# Fitting a nanobody to a luciferase domain-containing protein

How do you cover a greasy patch without stranding the charges around it? This site, on a luciferase domain-containing protein from an Acidobacteriota bacterium, is mostly helical, with leucines and tryptophans lying among glutamates and basic residues. A binder has to bury the hydrocarbon while leaving the polar groups either partnered or in water. All structures and binding effects here are computed, not measured.

Target: MRNQIQQIQKEVISWNGVTSSPHRFGGIEFRFGDAEIGHLHLGGTLDIPFPISVRKQLLEEGLVEPHHYVPNSGWVTFRAAADNVPRALWLLQLSYLRYALKATRKLEPSGGPRTAALRQVFSELVRLVPRDTEAKEQPA

Starting nanobody: QVQLVESGGALVQPGGSLRLSCAASGFPFRLFIMRWYRQAPGKEREWVAGMMIYTGSTSYEDSVKGRFTISRDDARNTVYLQMNSLKPEDTAVYYCNVAYPGDYWGQGTQVTVSS

Computed backbone of the complex, before any changes:
Amino acid sequence: MRNQIQQIQKEVISWNGVTSSPHRFGGIEFRFGDAEIGHLHLGGTLDIPFPISVRKQLLEEGLVEPHHYVPNSGWVTFRAAADNVPRALWLLQLSYLRYALKATRKLEPSGGPRTAALRQVFSELVRLVPRDTEAKEQPA
Amino acid sequence: QVQLVESGGALVQPGGSLRLSCAASGFPFRLFIMRWYRQAPGKEREWVAGMMIYTGSTSYEDSVKGRFTISRDDARNTVYLQMNSLKPEDTAVYYCNVAYPGDYWGQGTQVTVSS
Repeated sequence: MRNQIQQIQKEVISWNGVTSSPHRFGGIEFRFGDAEIGHLHLGGTLDIPFPISVRKQLLEEGLVEPHHYVPNSGWVTFRAAADNVPRALWLLQLSYLRYALKATRKLEPSGGPRTAALRQVFSELVRLVPRDTEAKEQPA
Repeated sequence: QVQLVESGGALVQPGGSLRLSCAASGFPFRLFIMRWYRQAPGKEREWVAGMMIYTGSTSYEDSVKGRFTISRDDARNTVYLQMNSLKPEDTAVYYCNVAYPGDYWGQGTQVTVSS
């Protein structure tokens, strides 16, 4: 598990504008500017905020769990393990791109080419969430 | 359907260089985080390097940082791993991986560093 946590940290910190800081109980919090894009606990529990509609889709597809303490929010929980680190990172990519989109919209209030391109990438990633991937990706 | 094909593995001497390729197909390339992993005999598979294709952001495991470089060719939907200053400890099967709502792997390519 420690190697998986280190991989997640190194990949996420490499994304432009992302920083990390300590999270309670020895965890790691990832931020884009002033916004938290997610946090990772020592045991591999990953908590990620999403827009309500994206959270609903992820829950319906069985990709994530509701957050234990804030079940009526945009927050979800994912349990990272040795065999699913790529999915953890894909979920963090979604959160990252959501906040990157929010930042570009502030710079381009009327909509511009960067906002349009980033919105397309984010929407394509959300639309490509398939229920069948879990069944094929988890052999005994 | 996502497919990944690694190539470029070879026998090289210590201090040598080698470039691995991973050709990807079956999906929009720009949506991926692409990764290289390796597995040495008797060891667990370990992450080596990653790239978020949309942004071009790259990351590396500590033991390869400064020696290995991940890059891409968007026109060919291909990611590369340039490996310089190779050591016997780099001997492994190298795999590419994508983080697209699933977990996809190639068949691997053997790199052997030996005199």

Numbering is sequential along each chain, with no antibody scheme. Residues belong to the nanobody unless marked as the target's, and "the parent" means the best design so far.

## 1. Leu31Thr

The interface after Leu31Thr is predicted to be more stable. In CDR1, leucine lies against target Val121, Glu124 and Leu125. Threonine keeps the Leu125 contact and hydrogen-bonds through its backbone to target Gln93, while Phe27, Pro28 and Arg30 gain packing. The smaller side chain may let the loop settle closer. This becomes the parent.

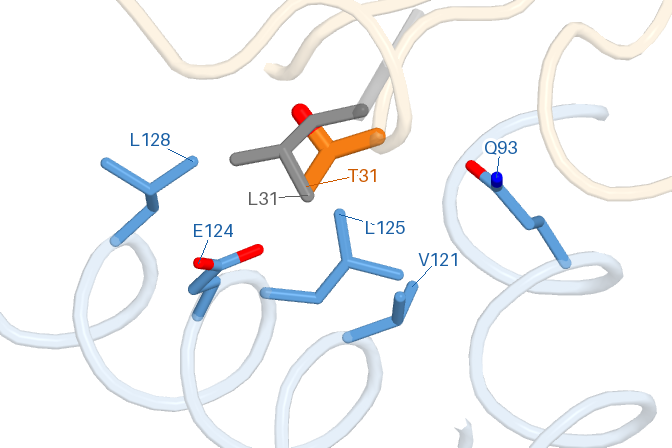
Leu31Thr near target Gln93 and Leu125, with the old side chain gray, the new one orange and target residues blue. The close-ups each come from a single predicted structure, whose polar contacts are dashed; only those that persist from model to model count as bonds in the text.

## 2. Ser57Lys, Ala99Leu, Asp103Gln

Computationally, this mutant binds far worse than the parent, with no reliable placement on the target. In the parent, CDR2's Ser57 hydrogen-bonds to the backbone of target Ser14 and Asn16, and CDR3's Ala99 and Asp103 touch target Pro86. All three replacements are larger, so crowding is possible.

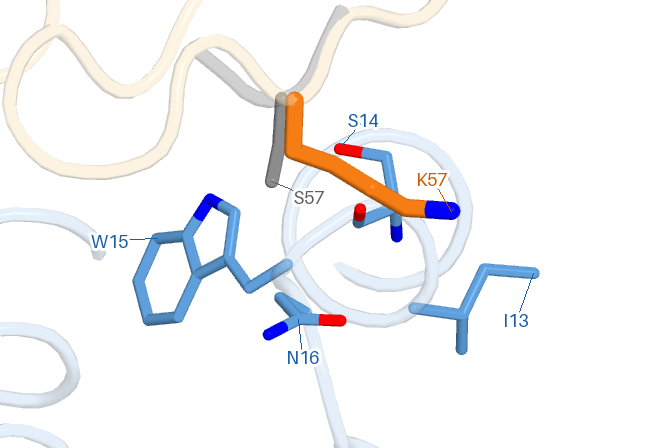
Ser57Lys, overlaid on the parent's pose, beside target Ser14, Trp15 and Asn16.

## 3. Thr31Ser, Arg35Tyr, Ser57Asp

This variant is predicted to be much less able to bind, and its pose is uncertain. Serine lacks threonine's methyl for packing on target Leu125, tyrosine cannot reproduce Arg35's salt bridge to target Glu11, and aspartate brings charge beside the target backbone. Any of these could contribute.

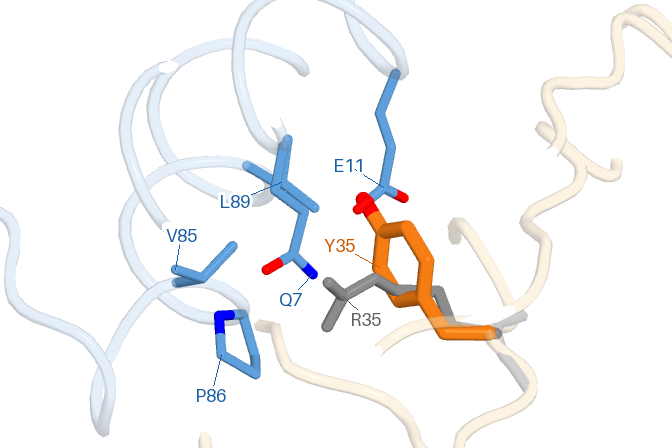
Arg35Tyr, overlaid on the parent's pose, near target Glu11 and Leu89.

## 4. Phe27Tyr

Phe27Tyr leaves the nanobody a weaker binder in the model. Phenylalanine in CDR1 packs against target Leu128 and Arg131. With tyrosine, the nanobody docks differently and the residue hydrogen-bonds to target Asp34, suggesting that the original contact suits a nonpolar ring.

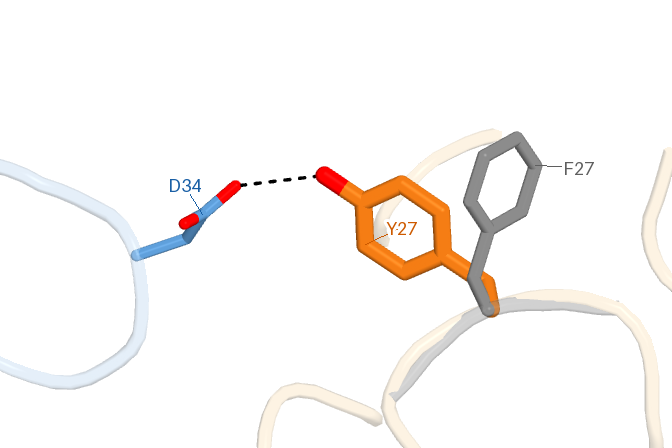
Phe27Tyr and target Asp34, with the parent overlaid on the mutant's pose.

## 5. Gly50Pro, Ser59Thr, Tyr100Arg

These edits sharply weaken predicted binding, and no dependable complex emerges. Gly50 and Ser59 in CDR2 only graze the target around its Glu11, while Tyr100 in CDR3 rests on target Leu128. Proline might distort the strand, or arginine might suit the leucine poorly.

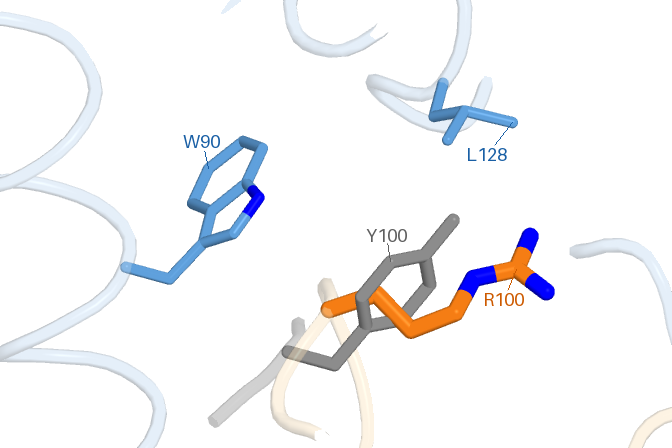
Tyr100Arg near target Trp90 and Leu128.

## 6. Arg35His, Tyr54Ile, Tyr100Ile

The modelled interface is more stable after these edits. His35 replaces the salt bridge to target Glu11 with a hydrogen bond. In CDR2, Ile54 keeps target Val121 but gives up tyrosine's contacts with target Leu97 and Leu118, and Ile100 only brushes target Trp90.

Elsewhere, Phe32 gains target Trp90 and Leu125, and Thr31 hydrogen-bonds to target Glu124 as Arg30 loses its salt bridge there. Trimming three large side chains may allow a better overall fit, though no edit can be credited alone. All three carry forward.

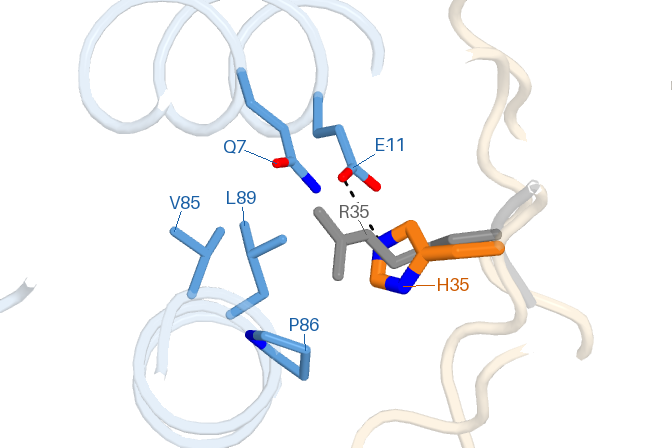
Arg35His near target Gln7, Glu11 and Leu89.

## 7. Arg30Gly, Ser57Arg, Thr58Ile

This mutant compares very unfavorably with the parent in computed binding, and cannot be placed with confidence. Glycine removes the side chain that packs on target Val121. Arginine and isoleucine add bulk where Ser57 meets target Trp15 and Thr58 skims target Ser14.

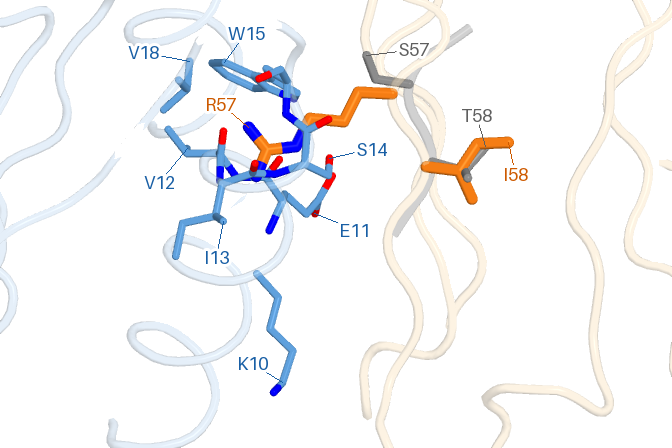
Ser57Arg and Thr58Ile, overlaid on the parent's pose, near target Ser14 and Trp15.

## 8. Thr58Asp, Pro101Arg, Gly102Tyr

This variant is expected to bind about as well as the parent. Asp58 and Tyr102, like their predecessors, hardly meet the target. Pro101 in CDR3 packs only on target Trp90, whereas arginine also reaches target Leu63 and Leu128, forms a salt bridge with target Glu61 and hydrogen-bonds to the target backbone. Repulsion from nearby target Arg131, or the other edits, may offset this. The parent stays.

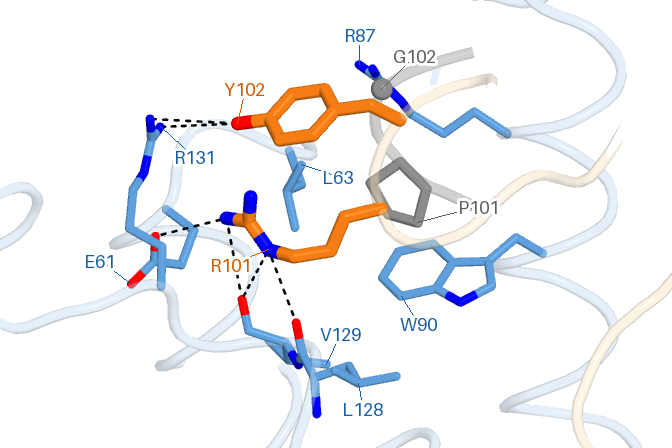
Pro101Arg and Gly102Tyr near target Glu61, Trp90 and Arg131.

## 9. His35Arg, Ser57Asn, Asn97Leu

These edits leave a much weaker predicted binder. Arg35 restores the salt bridge to target Glu11, Asn57 hydrogen-bonds to target Ser14 and Asn16, and Leu97 touches target Pro86 as asparagine did. However, Thr31 loses its bond to target Glu124 and Phe32 loses its packing, so the local gains may come at the expense of CDR1's fit.

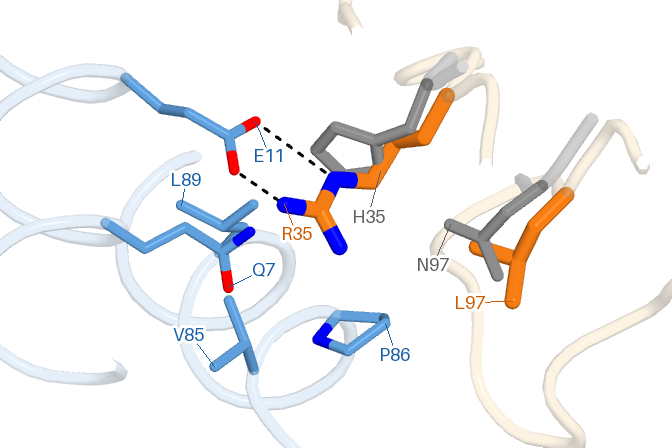
His35Arg and Asn97Leu near target Glu11, Pro86 and Leu89.

## 10. Ile54Pro

Ile54Pro greatly weakens computed binding. Isoleucine's contact with target Val121 goes, proline finds no lasting partner, and the pose shifts, costing His35 its packing on target Glu11. Proline probably both shortens the reach and constrains CDR2.

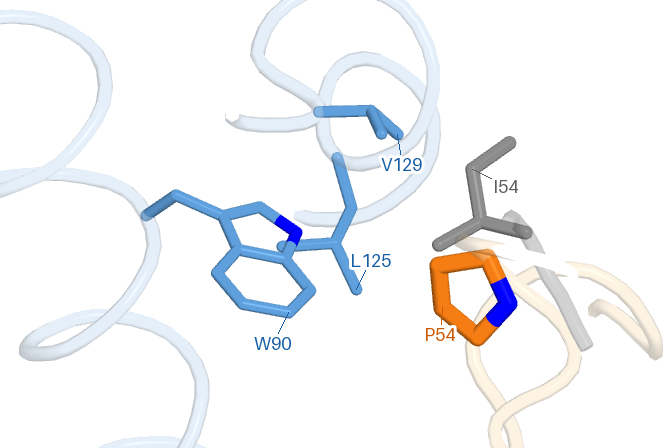
Ile54Pro with target Trp90, Leu125 and Val129, the parent overlaid on the mutant's pose.

## 11. Phe32Leu, Ser57Gly, Pro101Arg

The predicted interface is more stable with these edits. Leu32 gives up phenylalanine's contacts with target Trp90, Leu125 and Leu128, and Gly57 no longer packs on target Trp15. Arg101 again lies along target Leu63, Trp90 and Leu128 and pairs with target Glu61, despite positive neighbors in target Arg87 and Arg131. Phe27, Thr55 and Ser59 gain packing.

Mutant 8 also has Arg101 without an overall gain, so context seems to matter: smaller residues at 32 and 57 may ease the fit. This is the new parent.

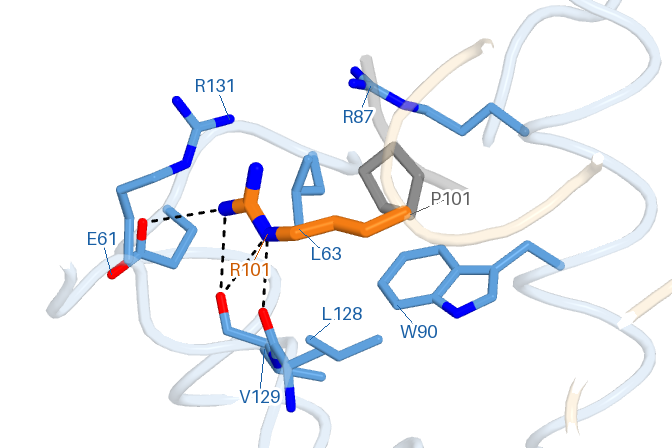
Pro101Arg among target Glu61, Leu63, Trp90 and Leu128.

## 12. Thr55Ala, Thr58Asn, Asp103Arg

Computationally, this mutant binds far less favorably than the parent. Ala55 still meets target Tyr96, and position 58 stays peripheral. Asp103 sits lightly by target Asp83 and Pro86, but arginine contacts target Ala135 instead. Arg101 loses target Glu61 and Leu63, perhaps because the added positive charge rearranges CDR3.

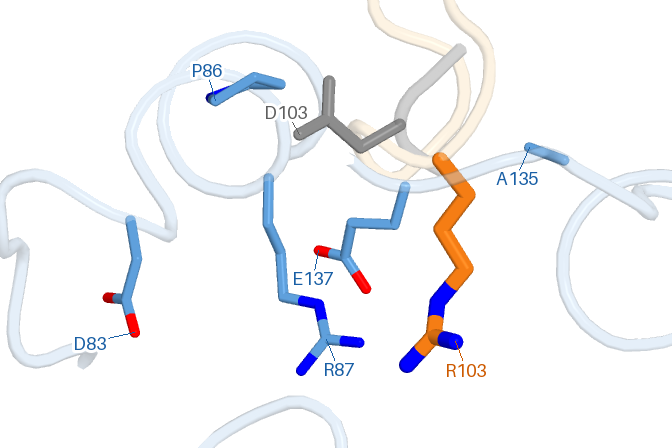
Asp103Arg near target Asp83, Arg87 and Ala135.

## 13. Gly50Arg, Ser59Asp, Asp103Tyr

This variant is predicted to be far less able to bind. Arg50 and Asp59 form new salt bridges with target Glu11 and Lys10 respectively, and Tyr103 packs on target Asn84 and Arg87. But the pose shifts: His35 loses its bond to target Glu11, Ile33 leaves target Trp15 and Thr31 leaves target Val121. The new pairs apparently cannot compensate.

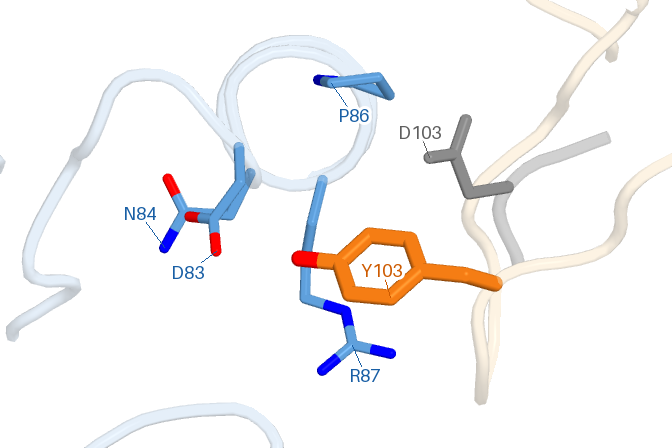
Asp103Tyr near target Asn84, Pro86 and Arg87.

## 14. Thr58His

Thr58His leaves a roughly equal binder in the model. Where threonine grazes target Ser14, histidine bonds to it through its own backbone, while Ser59 loses target Glu11. That looks like an even trade, and the parent stays.

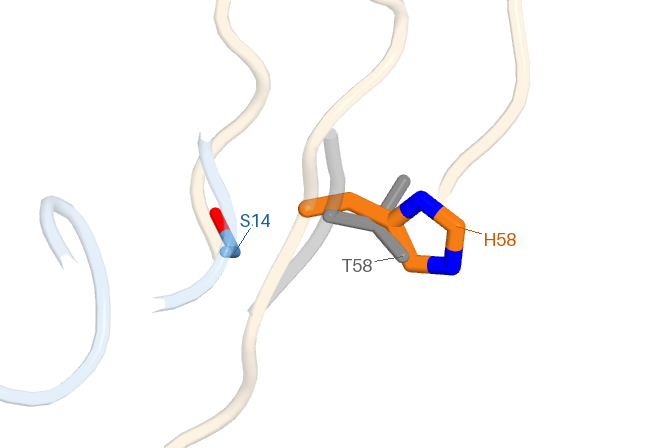
Thr58His beside target Ser14.

## 15. Met52Trp

Met52Trp greatly weakens predicted binding. In CDR2, tryptophan keeps methionine's contacts with target Trp15, Gln93 and Tyr96 and adds target Leu97, while Arg101 loses packing on target Arg131. The contacts do not explain so large a drop; the rigid ring may fit less comfortably than flexible methionine.

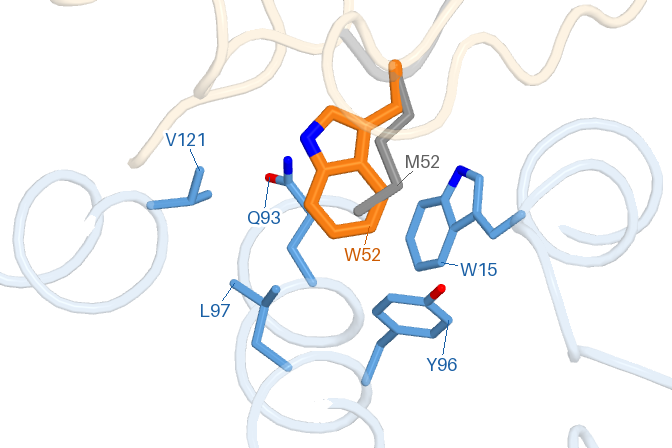
Met52Trp among target Trp15, Gln93, Tyr96 and Leu97.

## 16. Phe27Leu, Ile33Leu, Ala99Leu

The modelled interface is much less stable after these edits. Leu27 loses target Leu128, Leu33 keeps isoleucine's partners, and Leu99 extends from target Pro86 to Arg87. Arg101 loses its links to target Glu61, Leu63 and Arg87, possibly displaced by the extra bulk at 99.

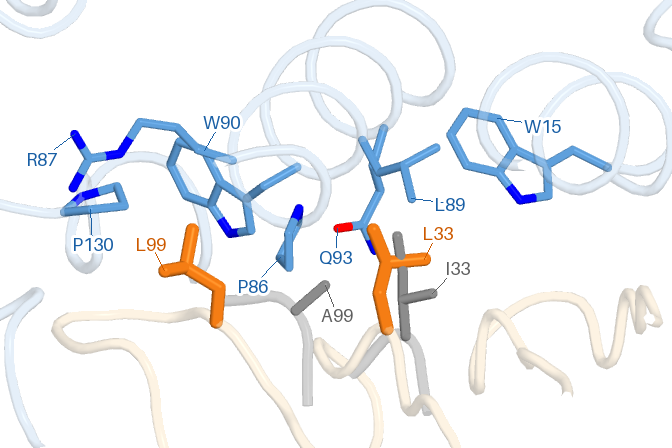
Ile33Leu and Ala99Leu near target Trp15, Pro86, Arg87 and Leu89.

## 17. Pro28Leu, Arg30Glu, Gly57Leu

Computed binding is far poorer than the parent's, with no trustworthy pose. In the parent, Arg30 hydrogen-bonds to target Gln120 and packs on target Val121; glutamate would bring negative charge near target Glu124. The leucines replace residues with only glancing contacts and could alter either loop.

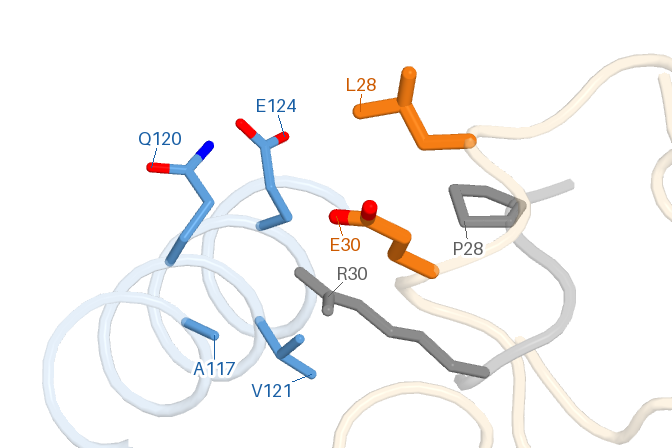
Arg30Glu and Pro28Leu, overlaid on the parent's pose, near target Gln120, Val121 and Glu124.

## 18. Gly57Arg

The Gly57Arg variant is expected to be less able to bind. Arginine adds packing on target Ser14, Trp15 and Asn16, but across the interface Ile100 loses target Leu128 and Arg101 loses target Leu63. Bulk here may ease CDR3 away from the target.

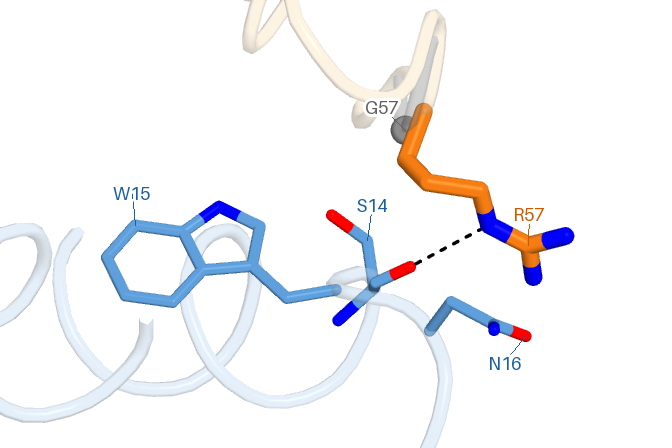
Gly57Arg beside target Ser14, Trp15 and Asn16.

## What this target wants

The best design is mutant 11, which has a confidently modelled interface and is predicted to bind far better than the start. It carries Leu31Thr, Phe32Leu, Arg35His, Tyr54Ile, Ser57Gly, Tyr100Ile and Pro101Arg.

Final nanobody: QVQLVESGGALVQPGGSLRLSCAASGFPFRTLIMHWYRQAPGKEREWVAGMMIITGGTSYEDSVKGRFTISRDDARNTVYLQMNSLKPEDTAVYYCNVAIRGDYWGQGTQVTVSS

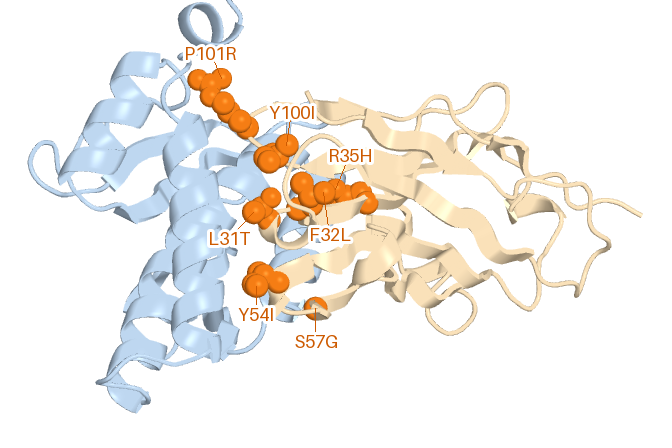
The final complex, with the target pale blue, the nanobody pale orange and changed side chains as orange spheres.

The predictions favor moderately sized nonpolar side chains in the middle: Ile33 and Met52 against target Trp15 and Gln93, and Ile54 on target Val121. Target Leu128 is covered by Phe27 and Ile100, and compact Thr31 suits the space by target Gln93 and Leu125.

Among polar contacts, they favor His35 at target Glu11, Arg30 at target Gln120 and, in the right context, Arg101 reaching past target Trp90 to Glu61. Framework residues Tyr37, Trp47 and Asp62 hold the helix bearing target Gln7, Lys10 and Glu11 in both the starting and final models.

The models argue against tyrosine at 27, tryptophan at 52, proline at 54 and arginine at 57. Less certainly, since the edits come in groups, they favor keeping 50 and 99 small and leaving Asp103 alone. Above all, avoid adding a contact or salt bridge that costs the nanobody its fit elsewhere.